Q: The target is the serine/threonine-protein kinase PLK4, with this sequence: GPMGSAQLLKSVFVKNVGWATQLTSGAVWVQFNDGSQLVVQAGVSSISYTSPNGQTTRYGENEKLPDYIKQKLQCLSSILLMFSNPTPNFH

The starting minibinder is: MKILERARKVLDKIVEDSGFDIEDLEELAEYLLKLIEEHSDKDSEELRNDVGEEFQNHVKENHPEVDMQVVFLMFQAAMKVVRKFFSKQ

This is the structural model for those sequences.
């Protein structure tokens, strides 16, 4: 997983979402309570999604995202703001 | 129960590898396993939610010096063990 190649900077549990962790690369790793995971890369609009059974799919900058991933990204807006000091409001 | 014994072995290794005060991390591992047992009648998602919240609160209140990255690693390791039992039923 993301721990194999990067250091963890900040970790926090978010009620009704799961654990959110900021990596040294600036990426945000979320392990949702349903067992799925998302990794959102800062500065590069790519996403890695891992299903609860461990299957990982990566989406590049211009790829269309499935709706279930879009819904999880919507849950992350407040979490991304929490980790990002230079980022303005997400609204 | 056998699930908790397997989870304890994984947590012991994380504690050993972490370099933190062994006594504090052993207490955290024991508390985490107690939480998992207390919520064992819930489905996986609800268990993760309730245990995650309660574990974080306990650490913040009683072990503020412990890095949250370590707390997360302990939580993830324990949930991985518990999840295997749910998925094999």
């Amino acid at each position: 997983g993301p721990m194999g190649s990067a250091q963890l900077l900040k970790s926090v549990f978010v009620k009704n979402v799961g654990w959110a962790t900021q990596l040294t690369s600036g990426a945000v790793w979320v392990q949702f309570n349903d067992g799925s995971q998302l990794v959102v890369q800062a500065g590069v609009s790519s996403i890695s999604y891992t299903s609860p059974n461990g299957q990982t799919t990566r989406y590049g900058e211009n790829e269309k995202l499935p709706d279930y991933i879009k819904q999880k990204l919507q849950c992350l807006s407040s979490i991304l703001l929490m980790f990002s000091n230079p980022t303005p409001n997400f609204h | 129960m056998k699930i908790l014994e397997r989870a304890r072995k994984v947590l012991d290794k994380i504690v050993e590898d972490s370099g933190f005060d062994i006594e504090d991390l052993e207490e955290l591992a024991e508390y985490l396993l107690k939480l998992i047992e207390e919520h064992s009648d819930k489905d996986s998602e609800e268990l993760r939610n309730d245990v995650g919240e309660e574990f974080q609160n306990h650490v913040k209140e009683n072990h503020p010096e412990v890095d949250m990255q370590v707390v997360f690693l302990m939580f993830q390791a324990a949930m991985k063990v518990v999840r295997k039992f749910f998925s094999k039923q």

A: All structures here are modeled, and every statement about binding is a prediction drawn from those models rather than a measurement.

Q: The first step makes S44N and Q69E in the binder. Ser44 grazes the target's Asn33, while Gln69 rests against Leu8 and hydrogen-bonds to the Leu9 backbone. What happens?

A: The pair is predicted to be tolerated, and the starting design stays. Asn44 still grazes Asn33. Glu69 keeps the Leu8 contact but loses the hydrogen bond, which therefore seems dispensable.

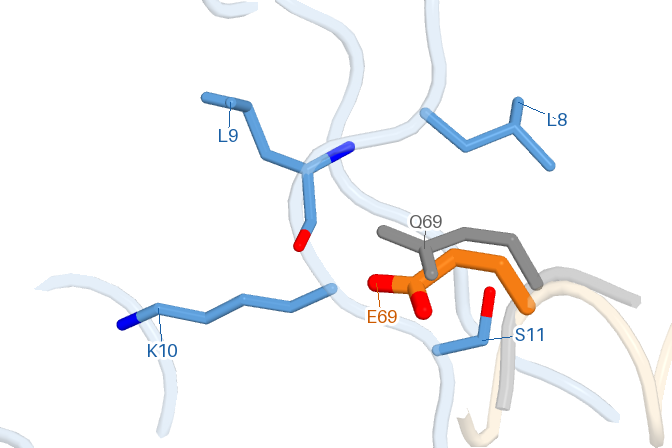
Q69E beside the target's Leu8, Leu9, Lys10 and Ser11, with the old side chain gray, the new one orange and target residues blue. The close-ups each come from a single predicted structure, whose polar contacts are dashed; only those that persist from model to model count as bonds in the text.

Q: What about R48K with Q56R? The binder's Arg48 lies against the target's Asn33, and Gln56 both touches Phe13 and hydrogen-bonds to its backbone.

A: Predicted affinity decreases sharply, and both are dropped. The variant cannot be placed reliably on the target, so its contacts are unknown. A longer, charged arginine may fit poorly where glutamine meets the target's strand, but either mutation could be responsible.

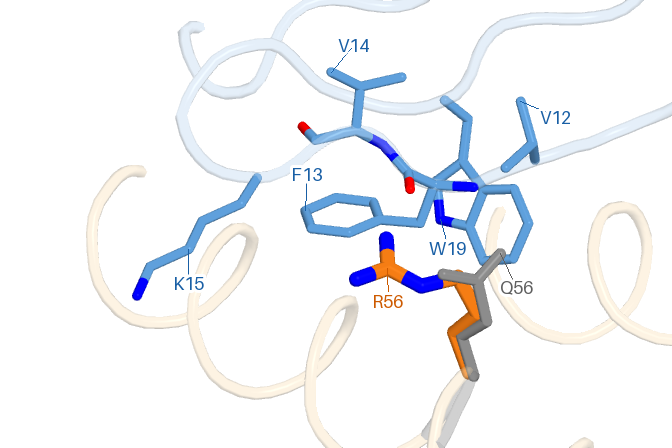
Q56R near the target's Phe13, Lys15 and Trp19, with the variant laid onto the earlier design's pose.

Q: D21G changes a binder loop residue with no stable target contact. Does it matter?

A: Predicted affinity is about the same, and Asp21 stays. Gly21 also makes no lasting contact, and the loop apparently accommodates its flexibility.

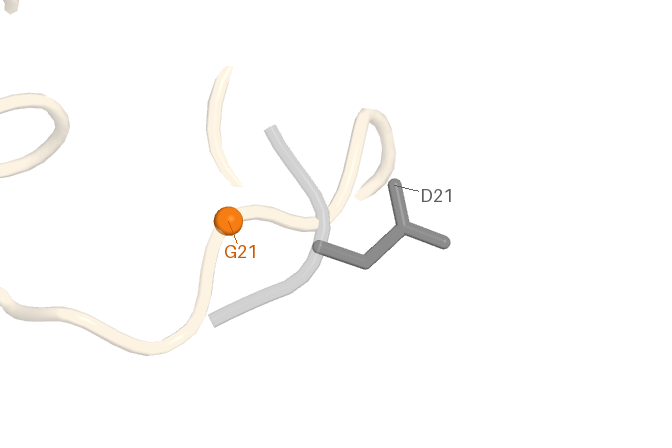
D21G, with the old binder laid onto the new pose and no target residue close enough to draw.

Q: And Q76R? Gln76, in the binder's fourth helix, touches and hydrogen-bonds to the target's Gln31.

A: This is predicted to be advantageous and becomes the best design so far. Arg76 keeps both interactions and also reaches the target's Trp29. Its long side chain and flat, charged tip suit an aromatic ring, which probably explains the gain.

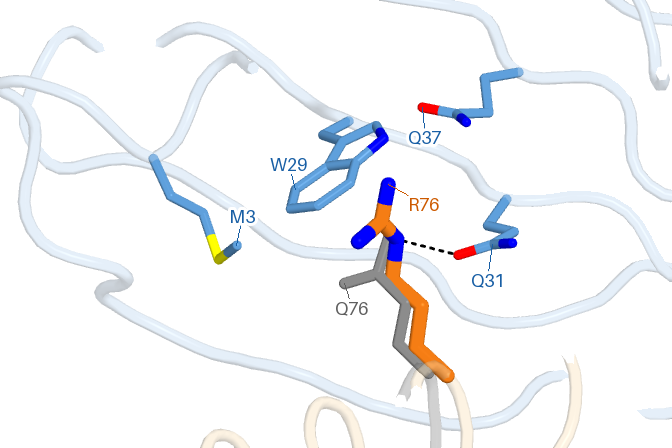
Q76R with the target's Trp29, Gln31 and Gln37.

Q: In the binder's third helix, Glu45 sits against the target's Asn33 and Asp34. What does E45S do?

A: It is predicted to be tolerated, without displacing the best design so far. Ser45 only brushes those residues. Losing contact may be offset by removing a negative charge beside Asp34.

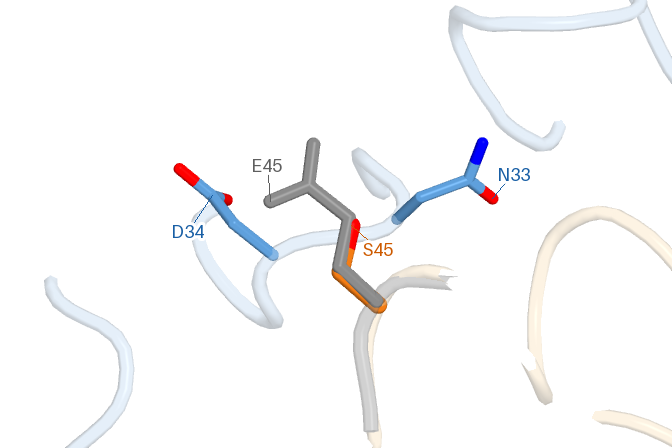
E45S beside the target's Asn33 and Asp34.

Q: Suppose E45S comes with Q69T, replacing the binder glutamine that meets the target's Leu8 and the Leu9 backbone?

A: Predicted affinity increases, and both mutations carry forward. Thr69 gives up the hydrogen bond but nestles against Leu8 and Lys10, while the binder's Phe72 gains contact with the target's Ser11. Since E45S alone changes little, the threonine probably makes the difference, perhaps by letting the helix settle closer.

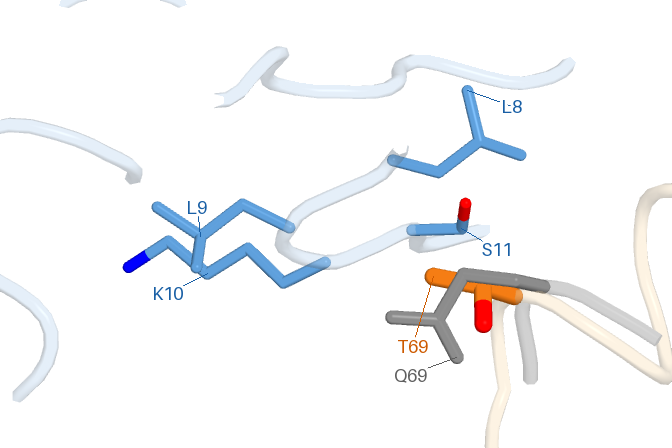
Q69T with the target's Leu8, Leu9, Lys10 and Ser11.

Q: Next come F75H and R83K. The binder's Phe75 leans on the target's Trp19, and Arg83 hydrogen-bonds to the Pro52 backbone.

A: The prediction barely moves, so neither is kept. His75 holds the Trp19 contact and adds a hydrogen bond to it, and Lys83 preserves the bond to Pro52. The binder's Arg76 loses its packing against Gln31, possibly cancelling any gain.

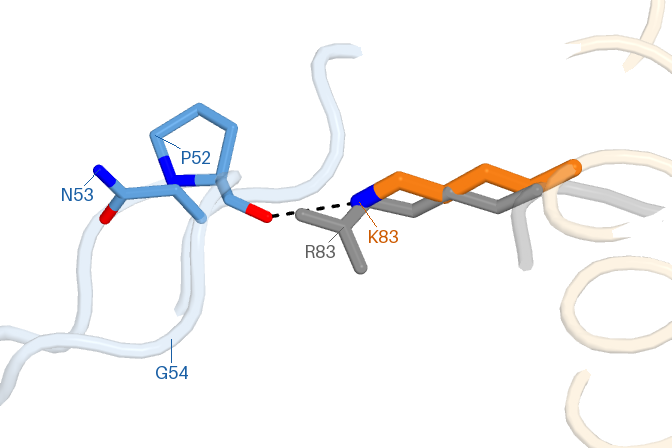
R83K near the target's Pro52, Asn53 and Gly54.

Q: How does F75H, at the Trp19 contact, fare with E26M? Glu26, in the binder's second helix, has no regular contact with the target.

A: This pair is predicted to be tolerated and is left behind. Met26 makes no stable contact, and His75 again touches and hydrogen-bonds to Trp19. Histidine seems an even trade for the larger, greasier ring.

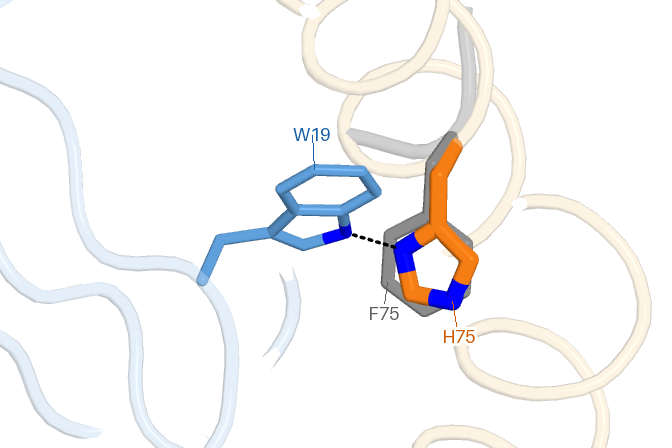
F75H beside the target's Trp19.

Q: V10A and H39Y alter the binder's first and second helices, at residues outside the interface. Any effect?

A: Predicted affinity holds level, and neither is adopted. The new residues also stay off the target, and the fold presumably absorbs both size changes.

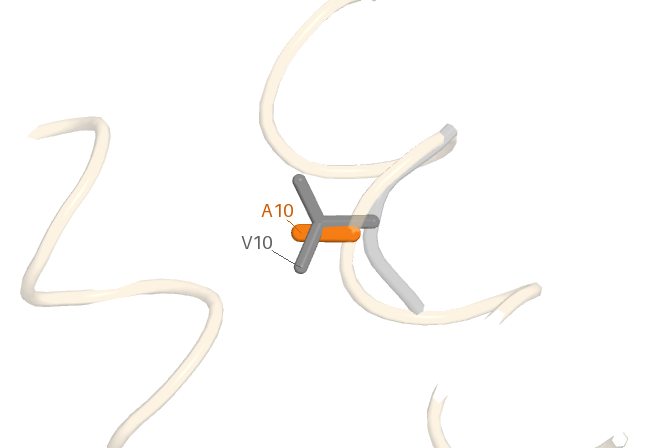
V10A, with no target residue near enough to show.

Q: What if V10A, away from the target, accompanies F75H, next to its Trp19?

A: The predicted effect is neutral, leaving the best design so far in place. Ala10 stays off the target. His75 forms its hydrogen bond while the binder's Arg76 stops packing against Gln31, perhaps another even exchange.

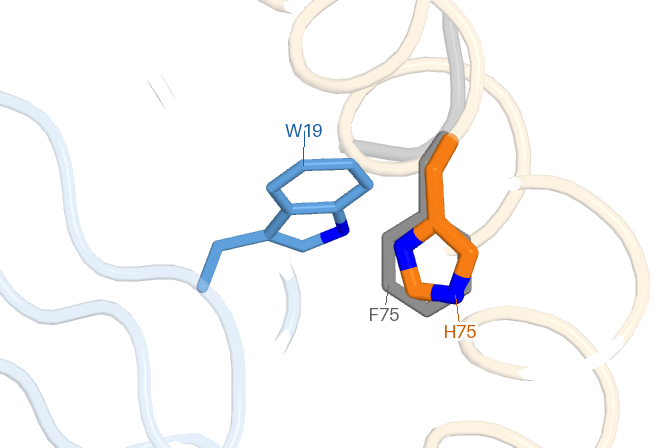
F75H and the target's Trp19.

Q: Now N49A joins R83K. The binder's Asn49 hydrogen-bonds to the target's Asn16, including its backbone, and to Asn33, which it also presses against. Arg83 bonds to the Pro52 backbone.

A: The combination is predicted to be damaging and is discarded. Lys83 keeps its bond, but Ala49 merely skims the target's Phe13 and Asn33. With R83K tolerated earlier, the likely cause is losing the amide that links the two target loops.

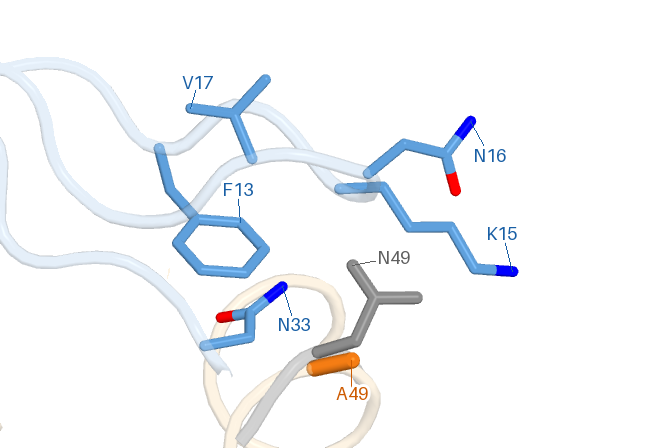
N49A among the target's Phe13, Asn16 and Asn33.

Q: S40K changes a binder loop residue clear of the interface. How does it do with F75H, at the target's Trp19?

A: Predicted affinity is essentially unchanged, so neither is retained. Lys40 finds no steady partner on the target. His75 bonds to Trp19, and the loss of packing between the binder's Arg76 and Gln31 recurs.

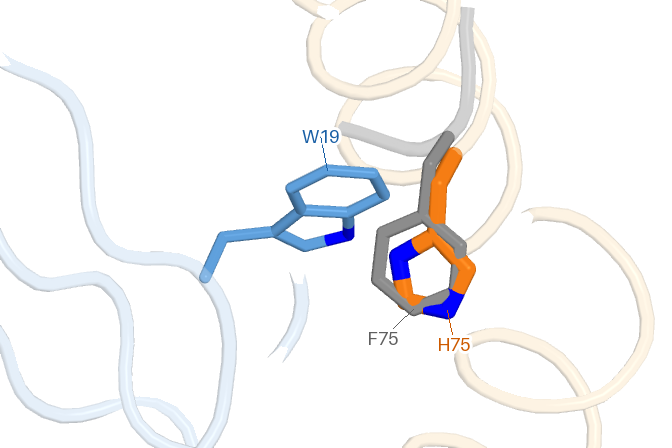
F75H next to the target's Trp19.

Q: What about E53F with L73I? The binder's Glu53 touches the target's Phe13 and Lys15, forming a salt bridge with the lysine, and Leu73 meets Leu8.

A: Together they are predicted to be tolerated, though they are not carried forward. Phe53 lies against the same residues, so nonpolar contact may make up for the salt bridge. Ile73 preserves the hydrophobic contact with Leu8.

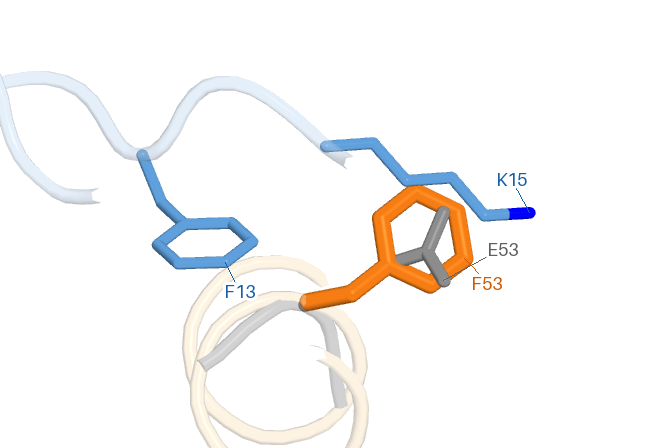
E53F with the target's Phe13 and Lys15.

Q: N49G, on its own, replaces the binder asparagine that bonds to the target's Asn16 and Asn33. What follows?

A: Predicted affinity decreases, and Asn49 stays. Like alanine, glycine loses the hydrogen bonds and only grazes the target's Phe13 and Asn33. Glycine may also loosen the helix, but the missing amide would explain both results.

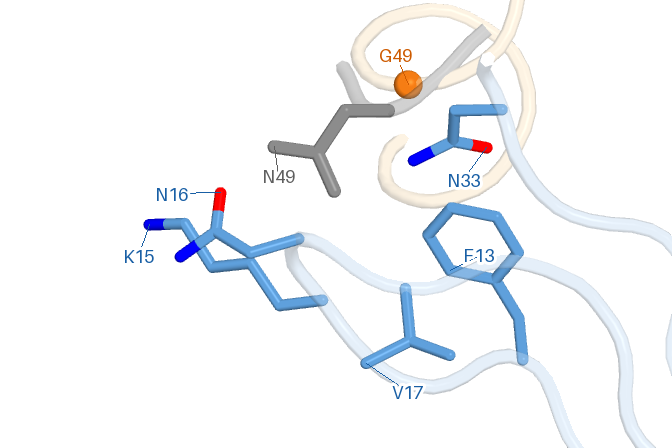
N49G near the target's Phe13, Asn16 and Asn33.

Q: And R83N, where the binder's arginine reaches the backbone of the target's Pro52?

A: It is predicted to be tolerated and is not kept. The shorter Asn83 has no lasting target contact, suggesting that this peripheral hydrogen bond contributes little.

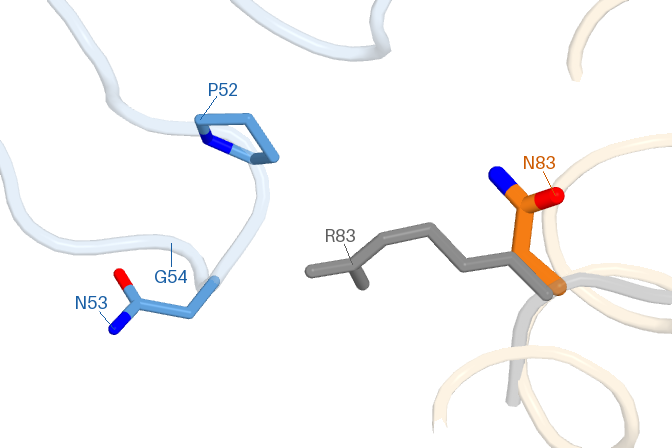
R83N with the target's Pro52, Asn53 and Gly54.

Q: The next step combines F75H, at the target's Trp19, with V81A. Val81 is in the same binder helix but makes no stable target contact.

A: This pair is predicted to be advantageous, giving a new best design so far. His75 touches and bonds to Trp19, and Ala81 stays off the target. The binder's Arg48 gains a hydrogen bond to the Asn33 backbone, while Arg76 loses its packing against Gln31. F75H is neutral with its other partners, so Ala81 may subtly shift the helices, but without V81A alone the credit belongs to the pair.

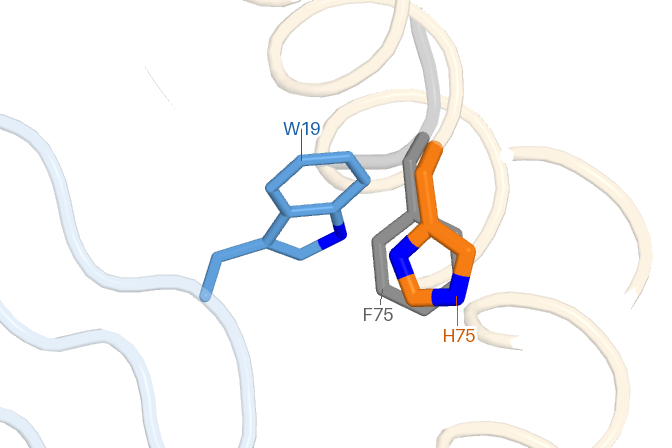
F75H alongside the target's Trp19.

Q: E5K and D17A replace acidic residues in the binder's first helix, neither in steady contact with the target. What is the result?

A: They are predicted to be damaging, and both are rejected. Neither new residue engages the target, yet the binder's Arg48 loses its bond to the Asn33 backbone. Altered charge or helix stability might be involved, though the contacts do not reveal how.

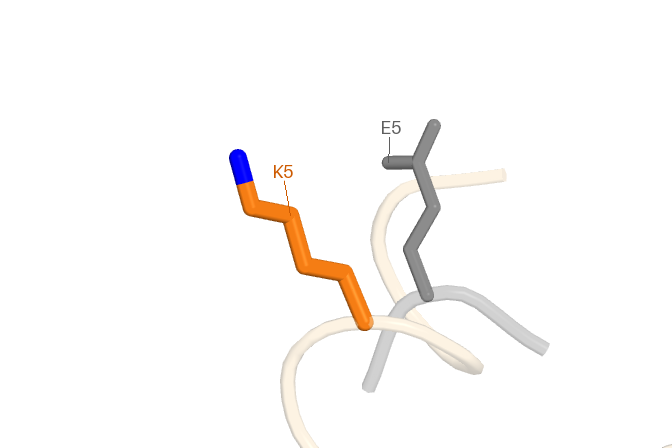
E5K, with no target residue within drawing range.

Q: How about F20K, at a binder loop residue outside the interface?

A: Predicted affinity stays much the same, and Phe20 remains. Lys20 makes no stable target contact. The binder's Met68 picks up contact with the target's Trp19, to no evident benefit.

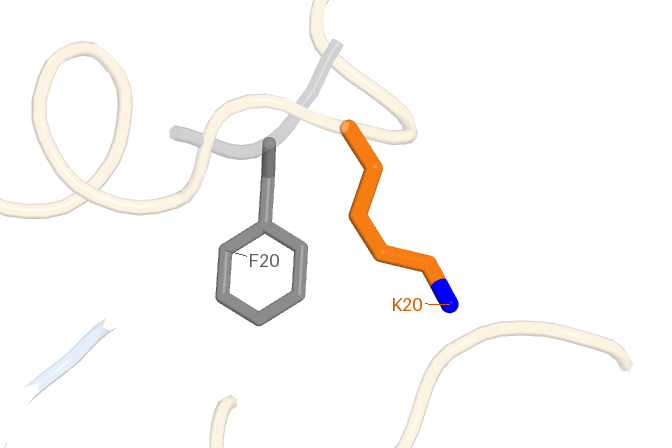
F20K, with no target residue close enough to appear.

Q: And V15I, in the binder's first helix, where valine has no lasting target contact?

A: It is predicted to be tolerated and is not adopted. Ile15 also stays off the target, and its slight extra bulk appears to fit.

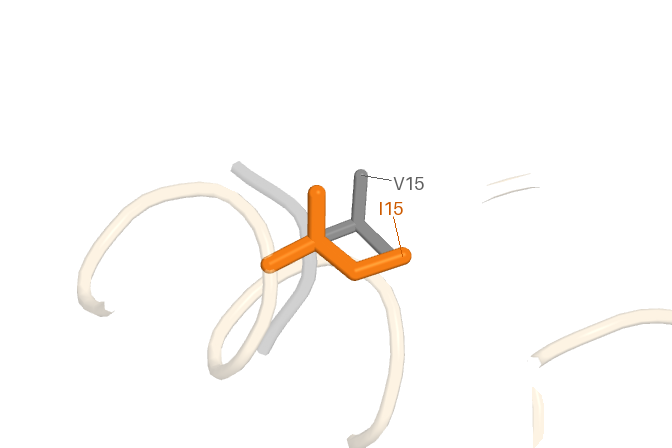
V15I, with no nearby target residue to draw.

Q: Which design is best overall?

A: The one carrying E45S, Q69T, F75H, Q76R and V81A. Its interface is modeled with confidence, and its predicted affinity is far higher than the starting design's. Its sequence is: MKILERARKVLDKIVEDSGFDIEDLEELAEYLLKLIEEHSDKDSSELRNDVGEEFQNHVKENHPEVDMTVVFLMHRAAMKAVRKFFSKQ

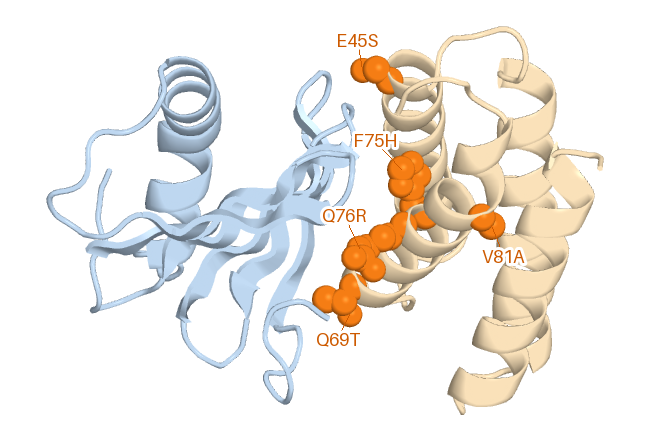
The final complex, with the target pale blue, the binder pale orange and side chains that differ from the start as orange spheres.

Q: What does this target want from a binder?

A: The predictions favor one helix supplying mostly polar contacts and another covering the target's hydrophobic and aromatic residues. In the binder's third helix, they favor the Asn49 amide between the target's Asn16 and Asn33, with Arg48 at Asn33 and Gln56 at the Phe13 backbone. Position 53 accepts glutamate or phenylalanine against Phe13 and Lys15.

In the fourth helix, the binder's Phe72 spans the target's Leu8, Ser11, Trp19, Thr21 and Trp29, flanked by nonpolar Met68, Val71 and Leu73, although of these only position 73 is varied. The predictions favor compact threonine at 69, long arginine at 76 to reach Trp29 and Gln31, and a ring at 75 against Trp19, with histidine coming out ahead only alongside Ala81. Positions 45 and 83 appear permissive.

They disfavor shrinking Asn49 to alanine or glycine, combining R48K with Q56R, and pairing E5K with D17A, which shows that even mutations away from the interface can lower predicted affinity.